Nanobody substitutions against an antibiotic biosynthesis monooxygenase

The target is an antibiotic biosynthesis monooxygenase from Actinomycetota, possibly just one domain of the full protein. The site is a mostly helical surface mixing hydrophobic and charged side chains, and the binder is a 116-residue nanobody.

Target sequence: MICCSFVFEPGTYDDEFHRLDGLIDDYARSLEGFVRVDRWFSDDRRFQNSMYFFEDYRAVKSLANFPQHLEAKGQVDRWYHSYRVDVFEQKTSYGSTPDTTA

Starting nanobody: QVQLVESGGGLVQPRGSLRLSCAASGFTEKIIAMSWYRQAPGKEREMVSTIFFISGSTNYSDSVKGRFTISRDNAKNTVYLHMNSLKPEDTAVYYCNAISGKDSPWGQGTQVTVSS

The predicted pose of the binder on its target:
């Protein structure tokens, strides 16, 4: 299982942000191999973490090459004060899976 | 052939209503979202509303929120824009757009004219 971990400090969002964010989220969820998305906040809610889980790297490559995802990457400084993306391969897992989405 | 066909435009009185339709055909990949955009003379094309096919979510520009509703026929790749409380400022060519994998085709547009 692959996790794409996006940690960011939100700035000011506009209509272009909401359009691209919605498209990227729907595209990710439409991919063969999509497992889930978990969303977390820091205690002061200054930072957010969106964690996308996929079965393998095929879905990750497809998401990375989605034209609207590339368009958004060119504009990240417009919407975020800071951000970081990490891609992890899960080695082991145990316990309950959180259901953080409705 | 991938096609988007808009219909339902016309001349309407202020505070009137119209329903626009956009029928999608020929898509070989899943449609992710369909949107309505509009362009008034001398202005840039602007987003009006989007419906996201996977989540079912909808999004609206502030200028139309509470007056316009986007909806989808679950059995078809057809979306509707229900326009209520129309104003002269809503006069524009309305375009349908779909996102499907790497494709982002546009329809040819339908004219909406709100008389003052």

Every structure and outcome here is computed, with no experiment to confirm it. Residues are numbered sequentially along each chain, without an antibody numbering scheme.

At the start, the binder's CDR2 gathers around target Asp26, with hydrogen bonds from the backbones of Phe53, Ile54 and Ser55. Binder Ile32, Phe52 and Ile54 pack nearby. Ile99 in CDR3 rests on target Leu23, Phe66 and Gln68, while framework Tyr37 hydrogen bonds to target Arg19. Each mutant is made from the best design so far, which I call the parent.

Mutant 1. Swapped into the parent, Ile54 to Ser is predicted to impair binding. This CDR2 isoleucine lies against target Asp26, Arg29 and Ser30, and with serine the complex has no reliable pose. Serine keeps the backbone group that bonds to Asp26, so lost side-chain packing is the likelier problem. Ile54 stays.

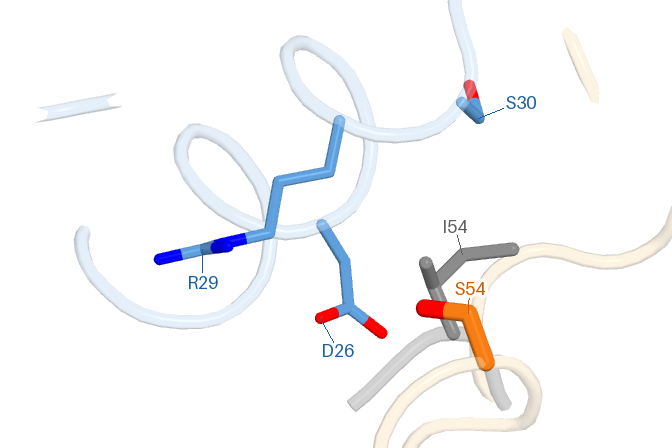
Ile54 to Ser on the parent's pose, with the old side chain gray, the new one orange, and target Asp26, Arg29 and Ser30 blue. In every panel, a dashed line is a polar contact in that particular model; only those that persist from model to model count as bonds in the text.

Mutant 2. So here's the deal with Gly101 to Glu: it is predicted to bind better. The CDR3 glycine only grazes target Tyr27, Phe66 and Pro67, whereas glutamate packs against Tyr27 and hydrogen bonds to it. A carboxylate is a good partner for a tyrosine hydroxyl, which plausibly explains the gain. Binder Lys30 also picks up packing on target Ser30 and a hydrogen bond to its backbone. Glu101 is carried forward.

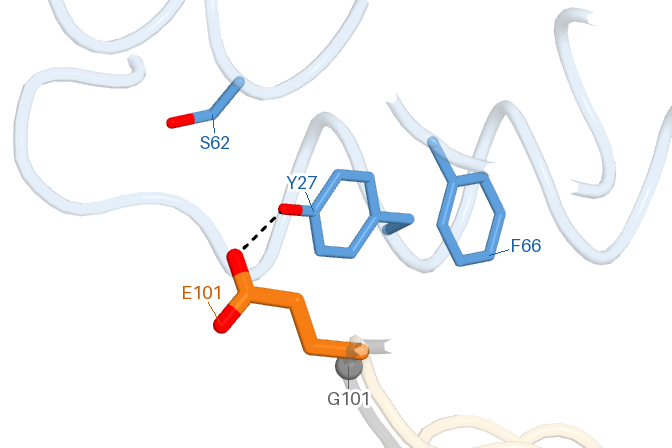
Gly101 to Glu, with target Tyr27, Ser62 and Phe66.

Mutant 3. Flagging Phe52 to His: probably far looser than the parent, going by the prediction. The CDR2 phenylalanine covers target Gly22, Leu23 and Asp26, and the mutant cannot be placed with confidence. A helical glycine leaves a flat spot that suits a nonpolar ring, and histidine may be too small and polar for it.

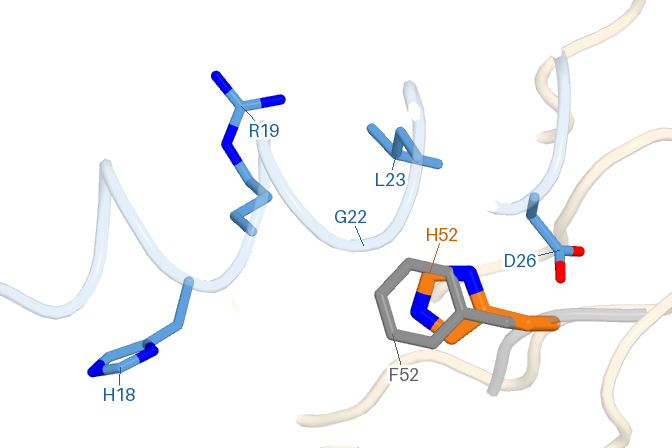
Phe52 to His, with target His18, Arg19, Gly22, Leu23 and Asp26.

Mutant 4. If the binder is given Ile32 to Thr, it is expected to bind much worse. Ile32 in CDR1 sits against target Asp26 and Tyr27, and threonine yields no convincing complex. Both side chains are beta-branched, so I suspect the cost comes from trading hydrocarbon surface for a hydroxyl.

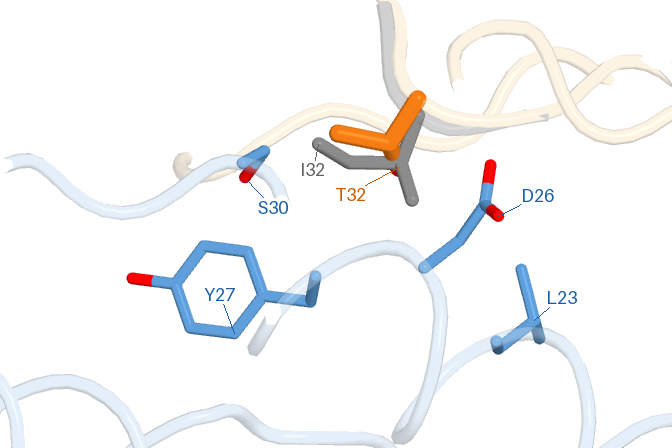
Ile32 to Thr on the parent's pose, with target Leu23, Asp26, Tyr27 and Ser30.

Mutant 5. Given Ile32 to Pro, the mutant is expected to fall far short of the parent in binding. Its placement on the target is uncertain. Proline is largely nonpolar, but it folds back onto the backbone, so it may miss isoleucine's contacts with target Asp26 and Tyr27 or distort CDR1.

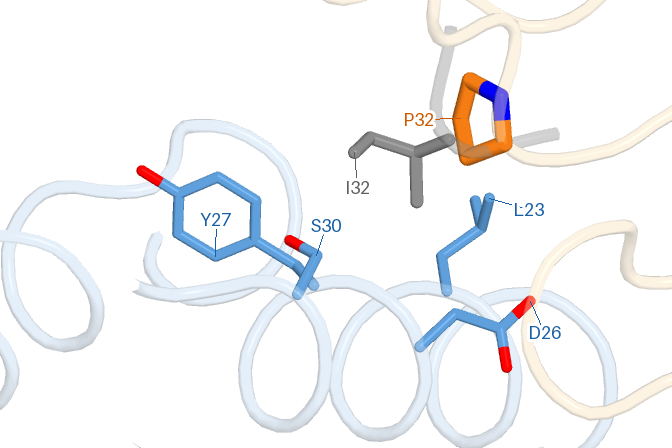
Ile32 to Pro, with target Leu23, Asp26, Tyr27 and Ser30.

Mutant 6. Swapped into the parent, Ala33 to Leu severely impairs predicted binding. This CDR1 alanine just brushes target Leu23. A bigger hydrophobic group might seem a natural partner, yet no dependable pose emerges, probably because there is too little room.

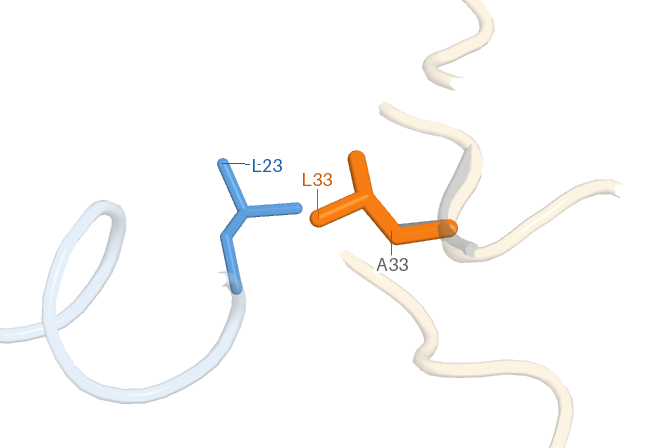
Ala33 to Leu on the parent's pose, with target Leu23.

Mutant 7. Here's the deal with Ser55 to Asp: its modelled binding is far worse. Ser55 in CDR2 hydrogen bonds to target Asp26 through both backbone and side chain, while the mutant has no well-defined binding mode. Replacing a hydroxyl donor with a negative charge would be expected to remove one bond and repel Asp26.

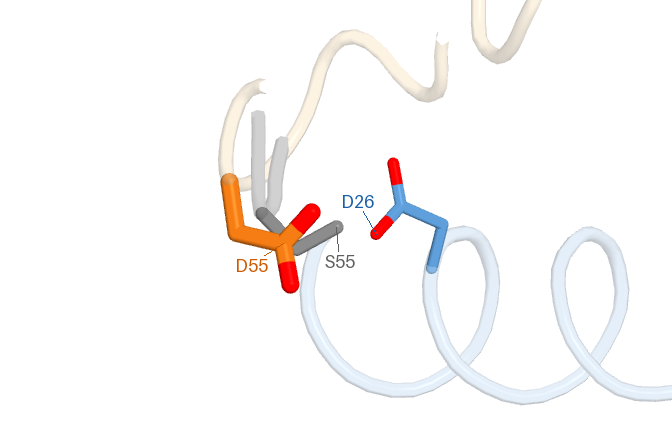
Ser55 to Asp on the parent's pose, with target Asp26.

Mutant 8. Flagging Phe52 to Trp: predicted to be much looser than the parent. The phenyl ring's fit over target Gly22, Leu23 and Asp26 gives way to an uncertain pose. Being aromatic is apparently not enough, and the larger indole may be hard to accommodate.

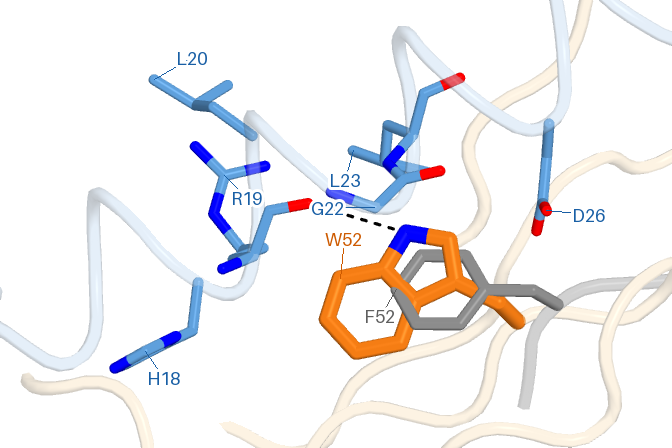
Phe52 to Trp, with target His18, Arg19, Leu20, Gly22, Leu23 and Asp26.

Mutant 9. If the binder gets Phe52 to Ile, the prediction is that it binds far worse. There is no trustworthy complex to inspect. Isoleucine keeps the position hydrophobic, but its short, branched shape probably cannot cover target Gly22 and Leu23 as a flat ring does.

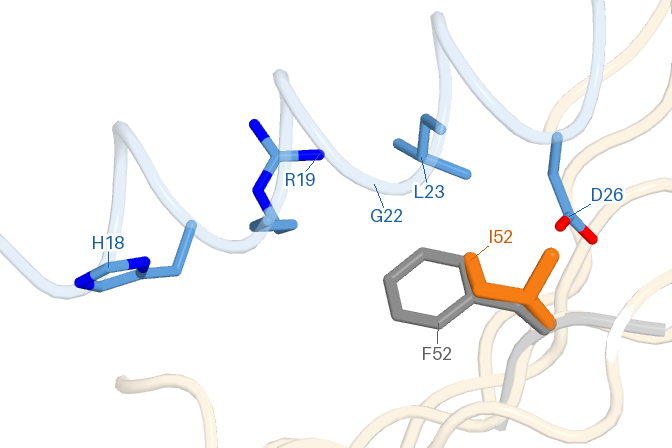
Phe52 to Ile on the parent's pose, with target His18, Arg19, Gly22, Leu23 and Asp26.

Mutant 10. With Ile32 to Tyr, binding is expected to fall well below the parent's. The pose is unresolved, though a bulky phenol could crowd target Asp26 and Tyr27. Together with threonine and proline, this suggests a space suited to a medium-sized aliphatic chain. Ile32 stays.

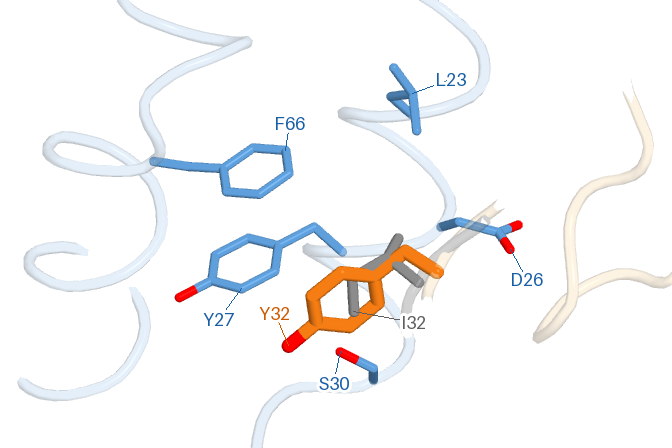
Ile32 to Tyr, with target Leu23, Asp26, Tyr27, Ser30 and Phe66.

Mutant 11. Swapped into the parent, Asn59 to His boosts predicted binding. The CDR2 asparagine hydrogen bonds to the backbone of target His18. Histidine instead packs against His18 and hydrogen bonds to target Asp15, so its advantage may be offering a ring face and a donor together. Binder Ile32 and Ala33 also gain packing on target Leu23, as does framework Met47 on Asp15. His59 joins Glu101 in the parent.

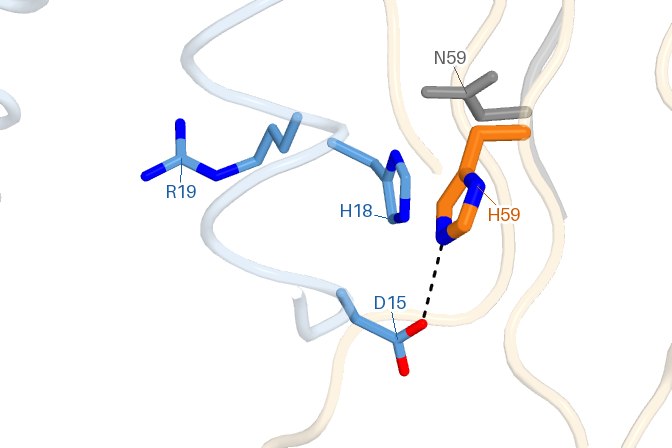
Asn59 to His, with target Asp15, His18 and Arg19.

Mutant 12. So here's the deal with Phe52 to Asn: it is computed to bind much worse. In the current parent, the ring touches target Arg19 as well as Gly22, Leu23 and Asp26. The mutant finds no credible pose, presumably because a small polar amide cannot replace that broad surface.

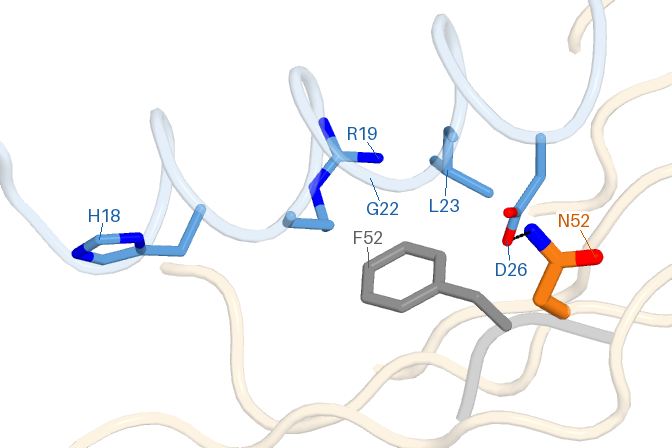
Phe52 to Asn, with target His18, Arg19, Gly22, Leu23 and Asp26.

Mutant 13. Flagging Glu101 to Asp: probably looser than the parent, as modelled. Aspartate still leans on target Tyr27 but loses the hydrogen bond, and binder Ile32 loses its packing on target Leu23. The charge is unchanged, so glutamate's extra methylene seems to supply the necessary reach. Glu101 stays.

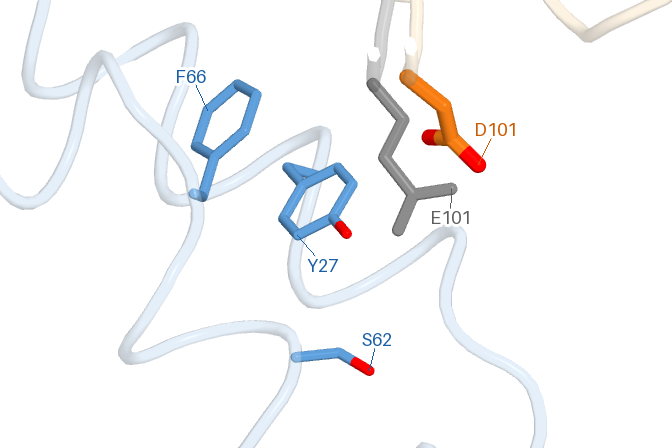
Glu101 to Asp, with target Tyr27, Ser62 and Phe66.

Mutant 14. If the binder is given Phe52 to Val, it is expected to bind far more weakly. No reliable arrangement replaces the ring's contacts with target Arg19, Gly22, Leu23 and Asp26. Valine is even smaller than isoleucine and likely leaves much of this patch uncovered.

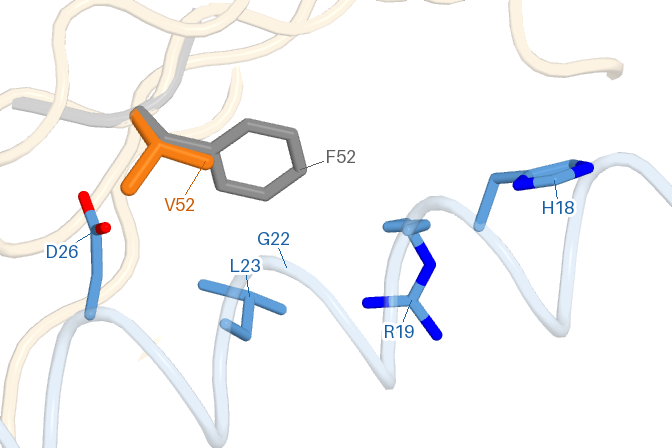
Phe52 to Val on the parent's pose, with target His18, Arg19, Gly22, Leu23 and Asp26.

Mutant 15. Given Phe52 to Trp, now alongside His59, the mutant is expected to fall short of the parent in binding. This time there is an interpretable pose. Tryptophan keeps phenylalanine's partners, adds target His18 and hydrogen bonds to the backbone of target Arg19, but binder Ala33 loses its packing on target Leu23. The contacts alone don't explain the drop, though the larger ring may disturb how its neighbours sit. Phe52 stays.

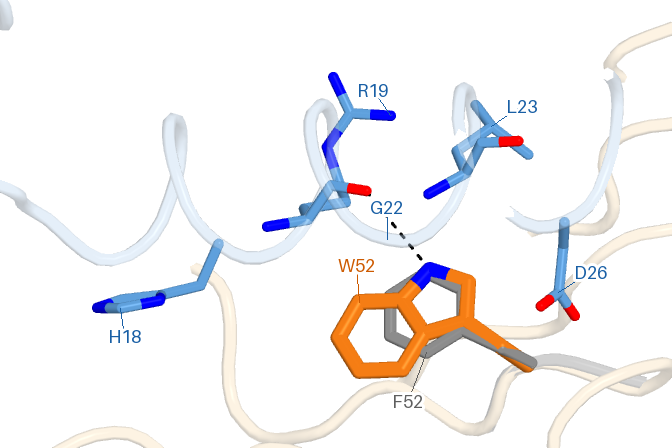
Phe52 to Trp, with target His18, Arg19, Gly22, Leu23 and Asp26.

Mutant 16. Put into the parent, Glu101 to Arg sharply weakens predicted binding. Glutamate's packing and hydrogen bond with target Tyr27 give way to a poorly defined complex. Arginine has plenty of reach, but it is bulkier, positive and a hydrogen bond donor, where the position appears to favor an acceptor.

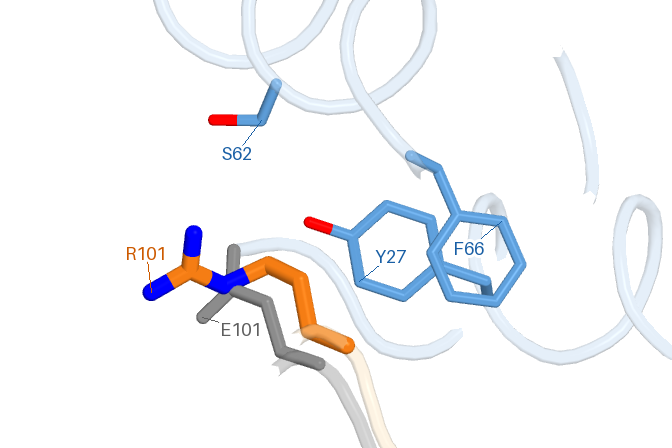
Glu101 to Arg on the parent's pose, with target Tyr27, Ser62 and Phe66.

Mutant 17. Here's the deal with Ser55 to Arg: it is predicted to bind worse. The binder adopts a different pose, in which arginine forms a salt bridge with target Asp26 and packs against Asp26 and Arg29. Serine's hydrogen bonds are gone, and the new positive charge sits close to that of Arg29. Those costs may outweigh the salt bridge. Ser55 stays.

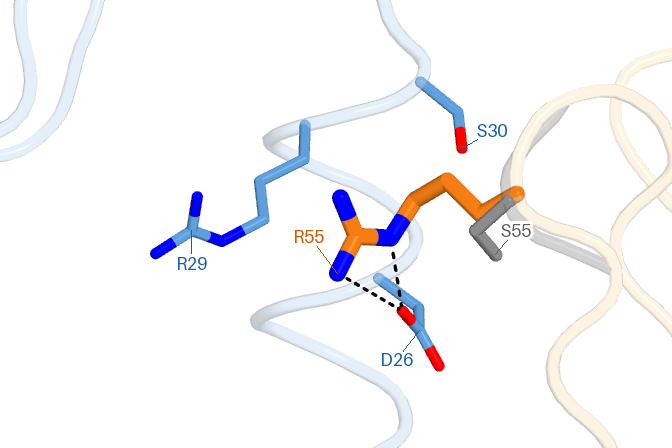
Ser55 to Arg, with the parent laid onto the mutant's pose beside target Asp26, Arg29 and Ser30.

Mutant 18. Flagging Ala33 to Gly: predicted to be tighter than the parent. Alanine's packing on target Leu23 dwindles to a glancing contact, while binder Thr50 in CDR2 gains packing on target Arg19. Removing the methyl may let the surrounding residues settle better, which fits leucine's poor showing here. Gly33 is carried forward.

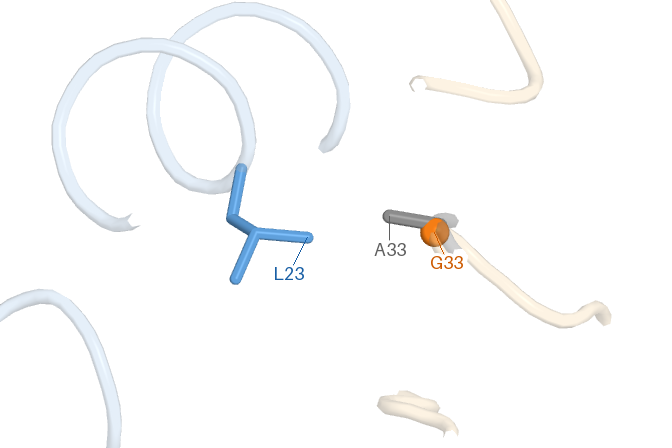
Ala33 to Gly, with target Leu23.

Mutant 19. If the binder gets Asn97 to Leu, it is expected to bind much worse. This CDR3 asparagine only skims target Arg19, yet the mutant cannot be confidently positioned. So slight a contact doesn't explain the loss, though leucine might crowd Arg19 or upset the base of the loop. Asn97 stays.

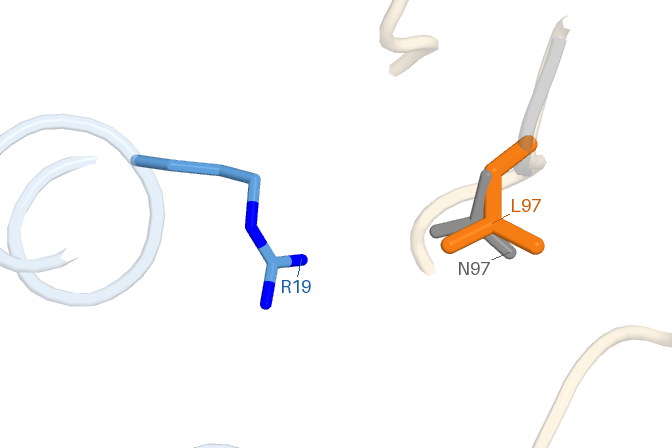
Asn97 to Leu on the parent's pose, with target Arg19.

The best design overall is mutant 18, which combines Ala33 to Gly, Asn59 to His and Gly101 to Glu. Its predicted binding is far better than the starting nanobody's, with moderate confidence in the modelled interface.

Final nanobody: QVQLVESGGGLVQPRGSLRLSCAASGFTEKIIGMSWYRQAPGKEREMVSTIFFISGSTHYSDSVKGRFTISRDNAKNTVYLHMNSLKPEDTAVYYCNAISEKDSPWGQGTQVTVSS

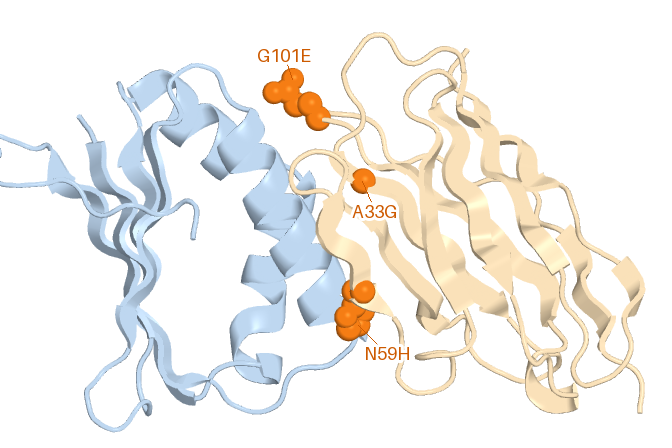
The whole final complex, with the target pale blue, the binder pale orange and side chains that differ from the start as orange spheres.

So what does this target want from a binder? The predictions favor a hydrophobic core around target Leu23, built from binder Ile32, Phe52 and Ile99, although Ile99 is never varied. Phenylalanine at 52 and isoleucine at 32 beat every alternative tried. Target Asp26 is best served by the CDR2 backbone and the small hydroxyl donor of Ser55, with Ile54 packing alongside.

Around that core, the predictions favor polar side chains with suitable reach: binder Glu101 for target Tyr27, and binder His59 for target Asp15 and His18. In the final model, binder Tyr37 also hydrogen bonds to target Glu16 and Arg19, while binder Met47 and Thr50 add packing. Binder position 33 does best as glycine. The substitutions to avoid, on these predictions, are leucine at 33 or 97, serine at 54, either charge at 55, a shorter acid or an arginine at 101, and changes of size, shape or polarity at 32 and 52.